The target is the N-acetylglutamate synthase-like GNAT family acetyltransferase of Oikeobacillus pervagus.

Target sequence: MLKTIRKASEKDVDRIMKFLQEAKVSTADVDSQLHPFLLLESDNGEVLATLGIHMQEGKGLLRSLVISPCVEQYEVVALFREAFKFAVEERLEKIYLYTKLNSAVDFFHLLGFQKVDVDDSPSFVKSYKQFSEAILMEKSFSV

Starting minibinder: MSEEERIRREARELAEEGREGSLDFQLLLAEARRLARREGKRVRLVERRTPSGNPYPEIVFEDV

Folding the sequences together gives this model.
């Protein structure tokens, strides 16, 4: 089955909102202002995964990941790699994410992320920290 | 402890902390699905309640 990854547009807002709500993921990045999203879609146009990229001040924060049951691991990897391409196209210097799980840290290390000190991160990234135990990870791009 | 038990425990801990919709839960669920495929099982989400009464999706591995 061919699945494709594309950037969301304003016409996708309702679909993204519903997909996030069904997964019980925050819709704040969509509700009042659409931040960039990547969509993984099936051959028949069904949304299979989302990944949000909140951009500010030449940096990005990955949020709002949702993955349907039929999505394979190589497709999850492809979704993140498309996010890296998007970050380069937008001339982002760095992208960030938060995680608390050791297995997620290992996964993101393989994708080129490194643990970093929250105190050294942009203020908008700091504002998304929900727990004291959250690990901030950073990927840098050559610009 | 088995990988299934670890995954189930971590998912419950995320739910108890109110983080079931986080990036972590989504990645943990994807890991569960990969494990199930390797072992000829499937993953089902079963609605349970925390001790505080909040609903959460428990990750259950089922033999095929």
């Amino acid at each position: 089955m061919l699945k494709t990854i594309r950037k969301a547009s304003e016409k996708d807002v309702d679909r993204i909102m519903k997909f996030l709500q069904e997964a019980k993921v925050s819709t704040a990045d969509v509700d009042s202002q659409l931040h960039p999203f990547l969509l993984l879609e099936s051959d028949n146009g069904e949304v299979l995964a989302t990944l949000g990229i909140h951009m500010q001040e030449g940096k990005g924060l990955l949020r709002s990941l949702v993955i349907s049951p039929c999505v394979e691991q190589y497709e999850v990897v492809a979704l993140f790699r498309e996010a890296f391409k998007f970050a380069v196209e937008e001339r982002l210097e760095k992208i960030y994410l938060y995680t608390k799980l050791n297995s997620a840290v290992d996964f993101f290390h393989l994708l080129g992320f490194q643990k970093v000190d929250v105190d050294d991160s942009p203020s908008f990234v700091k504002s998304y920290k929900q727990f004291s135990e959250a690990i901030l990870m950073e990927k840098s791009f050559s610009v | 402890m088995s990988e299934e038990e670890r995954i189930r425990r971590e998912a419950r801990e995320l739910a108890e902390e109110g983080r079931e919709g986080s990036l972590d839960f989504q990645l943990l669920l994807a890991e569960a699905r990969r494990l199930a495929r390797r072992e000829g099982k499937r993953v089902r989400l079963v609605e349970r309640r925390t001790p505080s009464g909040n609903p959460y999706p428990e990750i259950v591995f089922e033999d095929v």

All structures and binding effects described here are computed predictions, not experimental findings.

It would seem from the prediction that D24I leaves affinity for the target lower. In the parent sequence, D24 of the binder's second helix hydrogen-bonds to target T99 and the K100 backbone while resting against T99 and L101. Isoleucine cannot form those bonds, which may be why no reliable complex emerges.

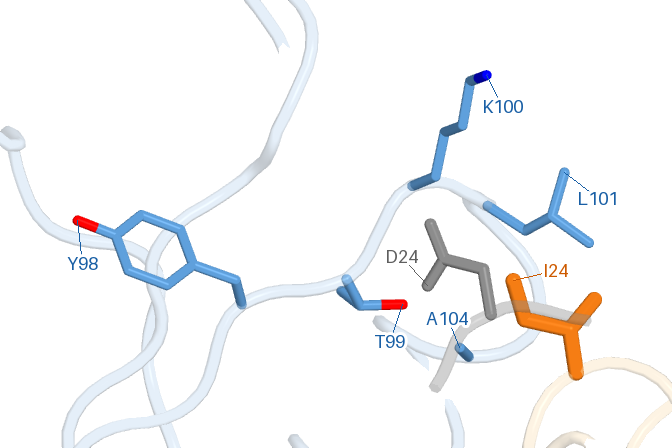
D24I near target T99, K100 and L101, with the old side chain gray, the new one orange and target residues blue. Here and below, any dashes link polar atoms that lie close in one sampled model; only those that persist from model to model count as bonds in the text.

The next design combines R19Y and D24H; predicted target binding is diminished. Binder loop residue R19 originally lies against target F131, but the mutant's placement is uncertain. Histidine may be a poor substitute for the compact aspartate at 24, although the two mutations cannot be separated here.

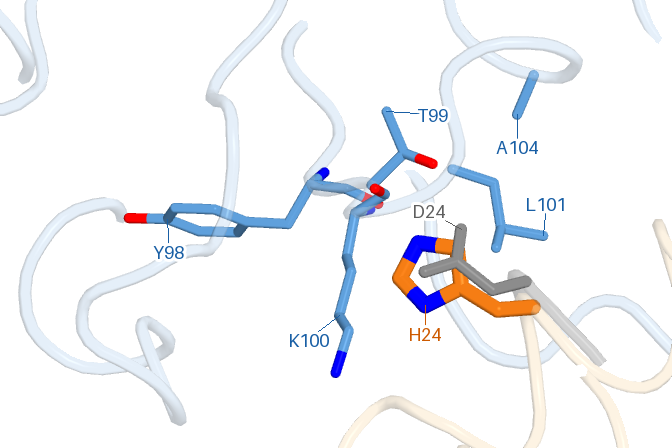
D24H laid onto the parent's pose, near target T99, K100 and L101.

With the parent sequence as the baseline, E10R lowers computed affinity. E10, in the binder's first helix, touches target L101, and the mutant finds no dependable binding mode. A positive charge may be unwelcome so near target K100.

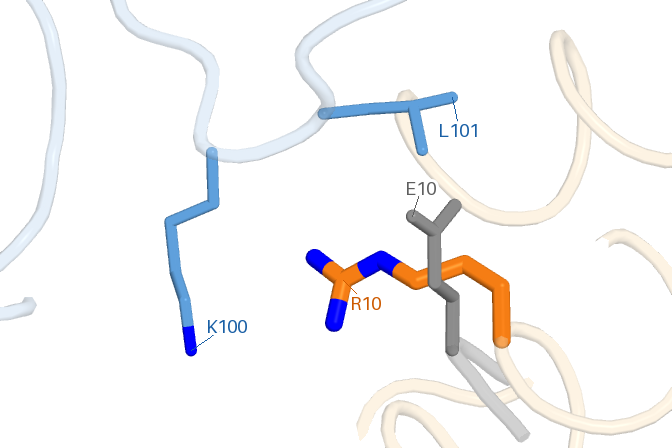
E10R beside target K100 and L101.

Engineered into the parent's second helix, Q26E and L29M loosen predicted binding and leave the pose unresolved. Binder Q26 lies against target L65 and V66 and hydrogen-bonds to the I67 backbone, whereas L29 has no lasting contact. Exchanging an amide donor for a charge beside nonpolar residues is a plausible cost, but neither mutation is tested alone.

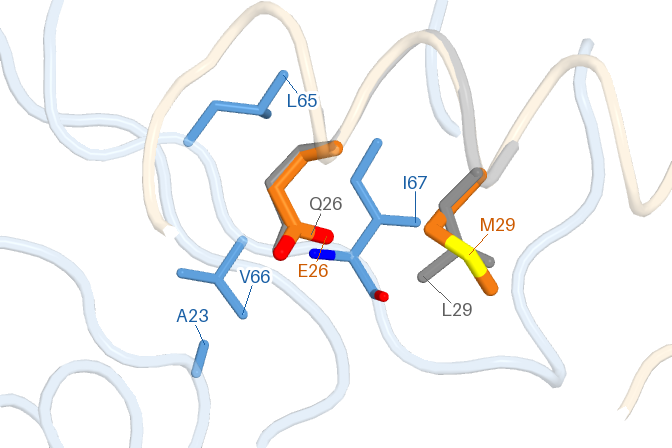
Q26E and L29M laid onto the parent's pose, with target A23, L65, V66 and I67.

Should E20Q and L28F be adopted, the target is expected to be held more weakly. Binder loop residue E20 has no persistent partner, while L28 in the second helix meets target L101. With no trustworthy pose for the mutant, either the lost charge or the bulkier ring could be responsible.

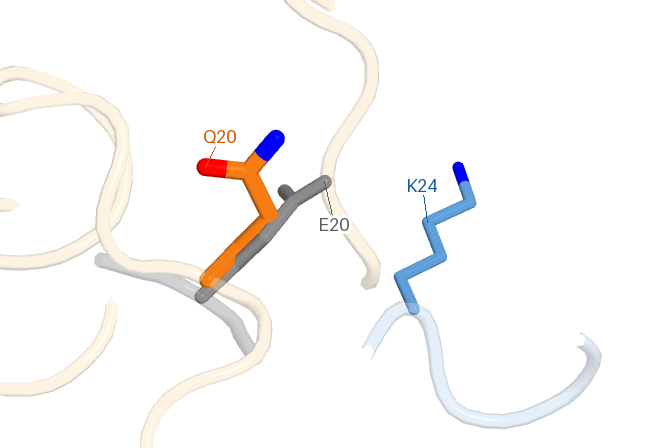
E20Q laid onto the parent's pose, near target K24.

D24L renders the modelled binder less sticky toward the target, and its position cannot be assigned reliably. Leucine resembles aspartate in shape but cannot hydrogen-bond to target T99 or K100. Together with the isoleucine and histidine designs, this suggests that the site needs a small polar acceptor.

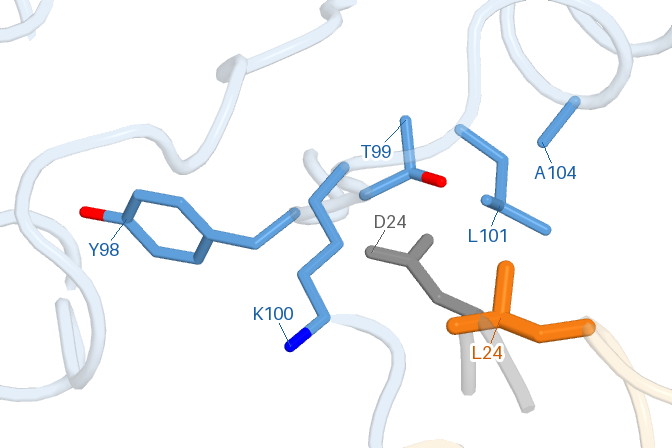
D24L near target T99, K100 and L101.

It would seem that E13M with G21D leaves predicted affinity much higher. In the binder's first helix, M13 grazes target K100 and L101, where E13 had no regular contact. In the loop, G21 only brushed target K24 and V25, whereas D21 settles against V25 and S26. Binder L14 also gains contact with target L101, while binder R19 leaves target F131. Fuller coverage of both patches may explain the gain, though neither mutation can be credited alone. This design becomes the parent sequence.

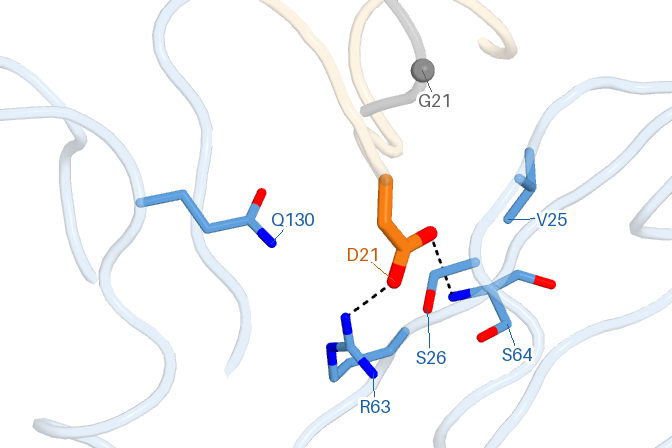
G21D near target V25 and S26, with the old binder laid onto the new pose.

The following design carries E20K; computed target binding is diminished. The loop glutamate's faint contact with target Q130 disappears, and lysine finds no stable partner. Binder L27 gains target F107, but binder L23 loses target R63. The charge reversal may disturb the fit near a surface bearing several basic residues.

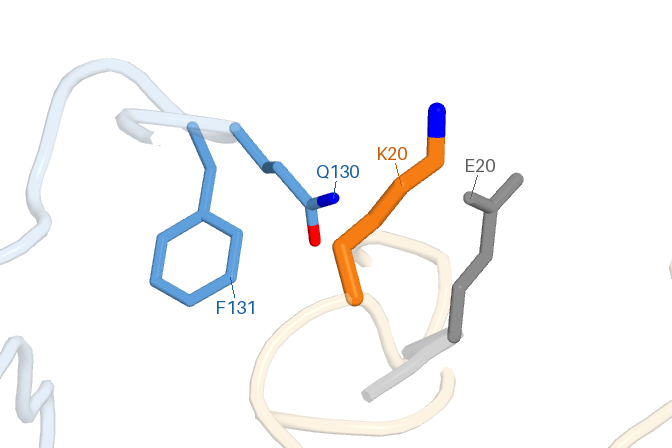
E20K near target Q130 and F131.

Relative to the parent sequence, R6S sharply lowers predicted affinity, and no convincing complex forms. R6, in the binder's first helix, only skims target S103, so its contacts do not explain an effect this large.

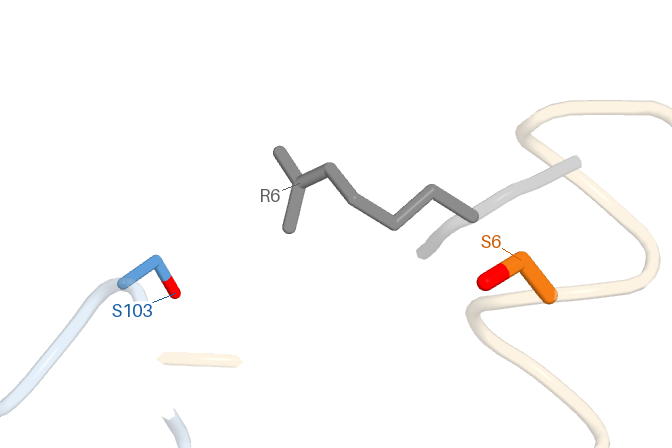
R6S near target S103.

Introduced into the parent sequence, L23W greatly loosens modelled binding. L23, in the binder's second helix, nestles among target R63, L65, F80, L97 and F108. The mutant has no well-defined pose, probably because this largely hydrophobic pocket accommodates leucine but not the much larger indole.

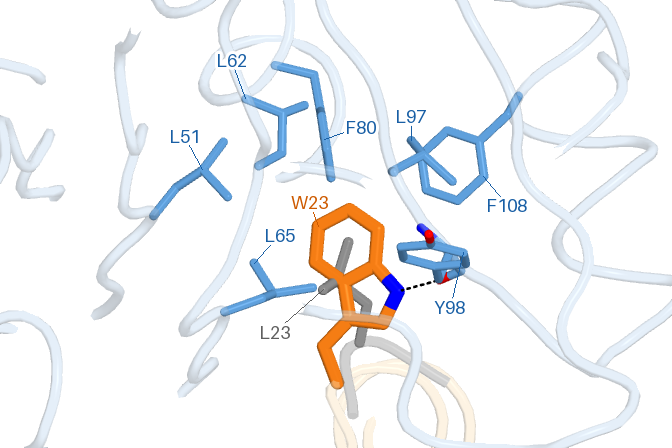
L23W among target L62, L65, F80, L97 and F108.

Should L14E and L28F be adopted, the target is predicted to be held far more weakly. Binder L14, in the first helix, covers target K100 and L101, and binder L28 also touches L101. Adding charge at one position and bulk at the other may spoil this nonpolar cluster, leaving the pose uncertain. L28F has now appeared in two unfavorable pairs, but never alone.

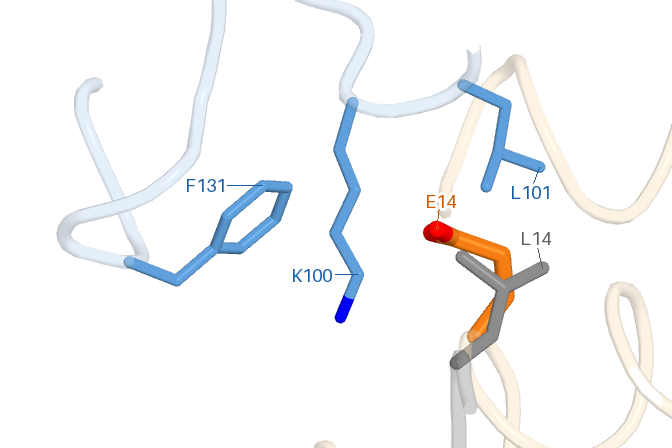
L14E near target K100, L101 and F131.

L27E makes the binder much less sticky toward the target in the prediction, with no credible docked arrangement. Binder L27, in the second helix, sits against target L65 and F108. A carboxylate there would presumably have to shed water without gaining a compensating partner.

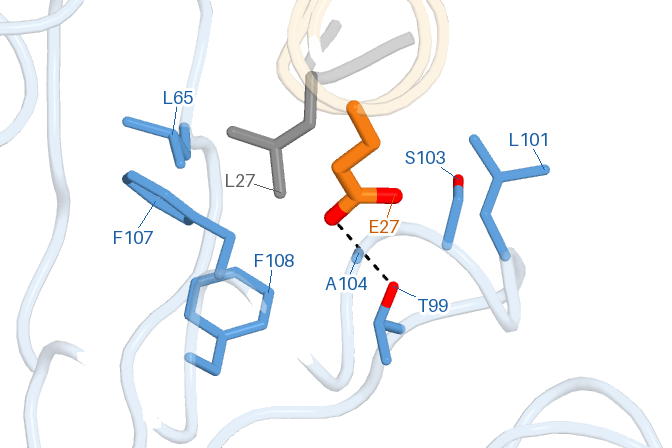
L27E among target L65, L101, A104, F107 and F108.

It would seem that E16G leaves computed affinity higher. Neither residue at this binder loop position makes sustained target contact, yet binder E10 gains a hydrogen bond to target S103 and binder L27 reaches target F107. The effect appears indirect, perhaps because glycine lets the loop seat the helices better. E16G is carried into the parent sequence.

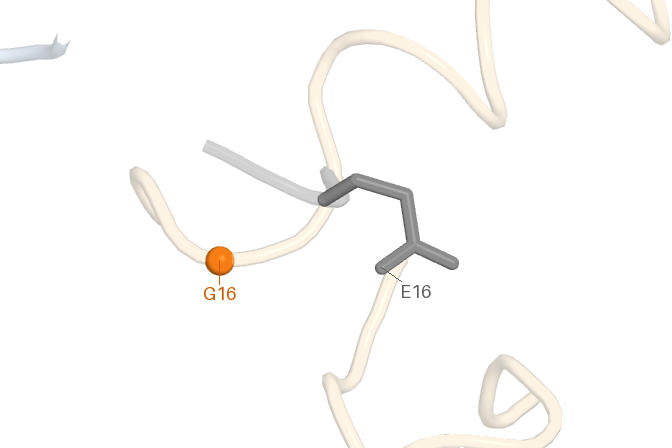
E16G, with the old binder laid onto the new pose and no target residue close enough to draw.

Another design introduces D63P; predicted target binding is essentially preserved. This position, in the binder's second strand near the C-terminus, engages the target with neither side chain, which is consistent with the neutral result. The parent sequence keeps D63.

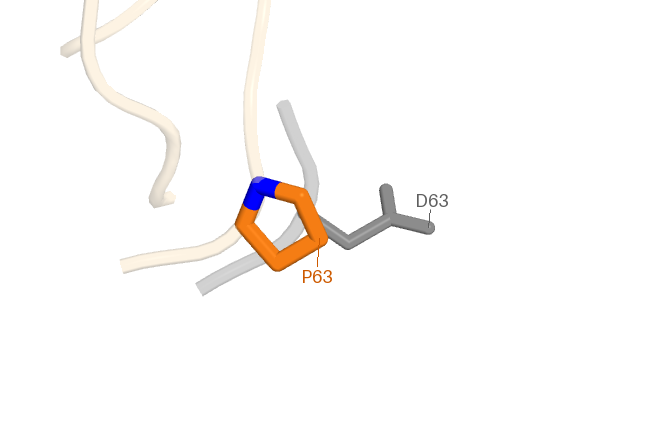
D63P, with no target residue close enough to draw.

Against the parent baseline, R6A markedly lowers expected affinity. The binder's slight contact with target S103 is lost, which again seems too little to account for the result. Since serine and alanine both fare badly, the long, charged arginine may help through the binder's own structure or through longer-range electrostatics.

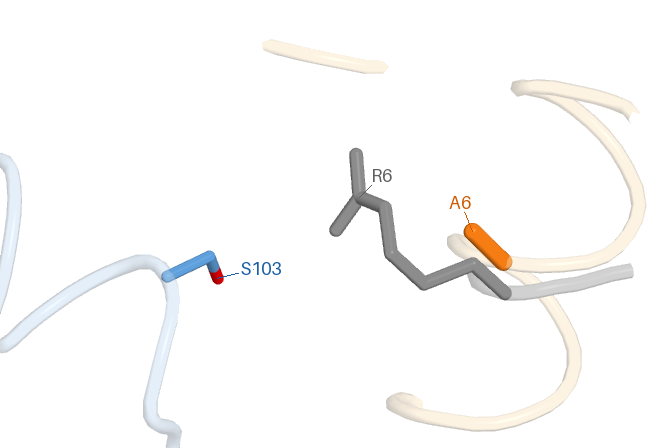
R6A near target S103.

Engineered into the parent sequence, R34M severely loosens predicted binding and leaves the binder's placement in doubt. R34, in the second helix, both leans on and hydrogen-bonds to target Q73. Methionine retains a long, flexible chain but has no donor, suggesting that the polar end of arginine matters.

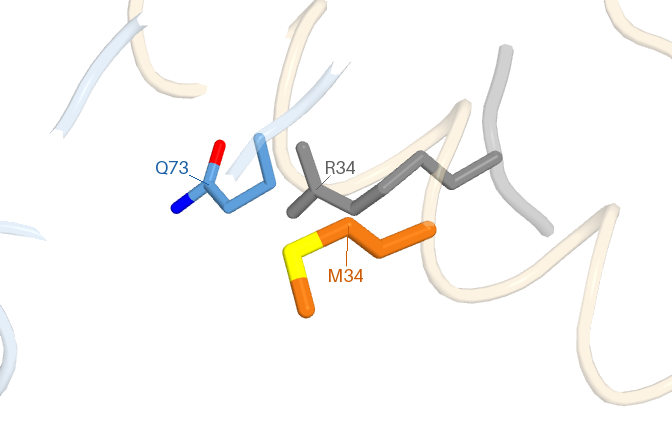
R34M beside target Q73.

Should R19Y be adopted, the target is expected to be held more tightly. In the current parent, binder loop residue R19 lies close to the similarly charged target K24. Tyrosine makes no consistent contact, so relief of repulsion is the likely benefit. Binder D21 gains a hydrogen bond to the target S26 backbone and binder L23 reaches target L62, while binder E17 loses target F131. The result also points to D24H as the liability in the earlier pair, although the parent was different then. R19Y is retained.

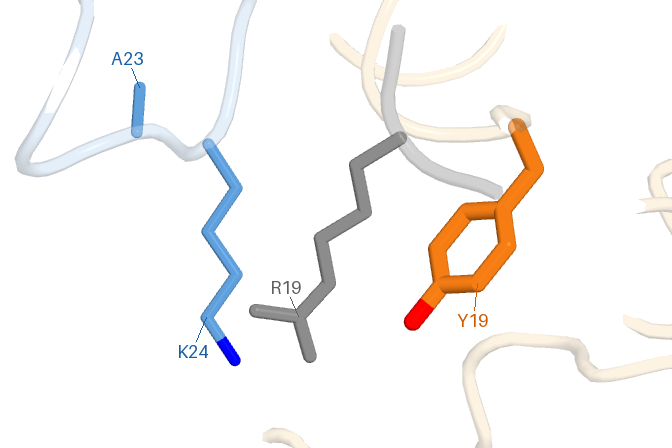
R19Y near target A23 and K24.

The best design overall therefore carries E13M, E16G, R19Y and G21D. Its interface is confidently modelled, and it is predicted to bind far better than the starting sequence.

Final sequence: MSEEERIRREARMLAGEGYEDSLDFQLLLAEARRLARREGKRVRLVERRTPSGNPYPEIVFEDV

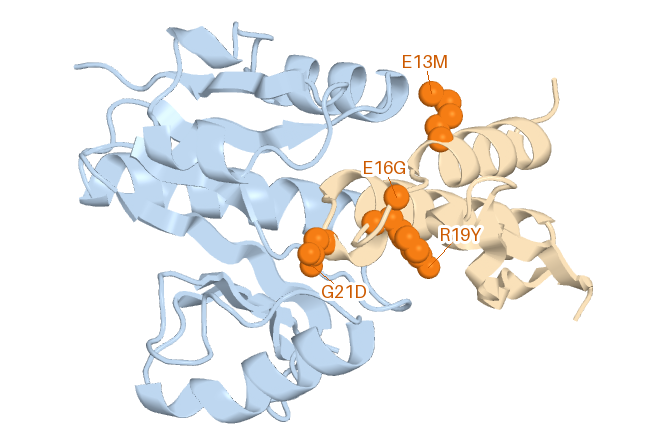
The final complex, with the target pale blue, the binder pale orange and side chains that differ from the start as orange spheres.

The predictions favor a binder whose second helix supplies a hydrophobic core flanked by specific hydrogen bonds. Leucine suits binder position 23, against target L62, L65, F80 and L97, and position 27, against target L65, F107 and F108; tryptophan at the former and glutamate at the latter are strongly disfavored. Around them, the models prefer binder D24 for target T99 and K100, and binder R34 for target Q73, over nonpolar replacements. Binder Q26, which bonds to the target I67 backbone, also appears worth keeping, though it was changed only in a pair.

In the binder's first helix, the predictions favor nonpolar M13 and L14 over target K100 and L101, again on evidence from paired mutations. They also favor E10 near target S103, and R6 despite its sparse contacts. In the binder's loop, they support glycine at 16 and, as the partner mutation of M13, aspartate at 21 beside target S26. Positive charge at binder positions 10, 19 and 20, near the target's basic residues, is predicted to be best avoided.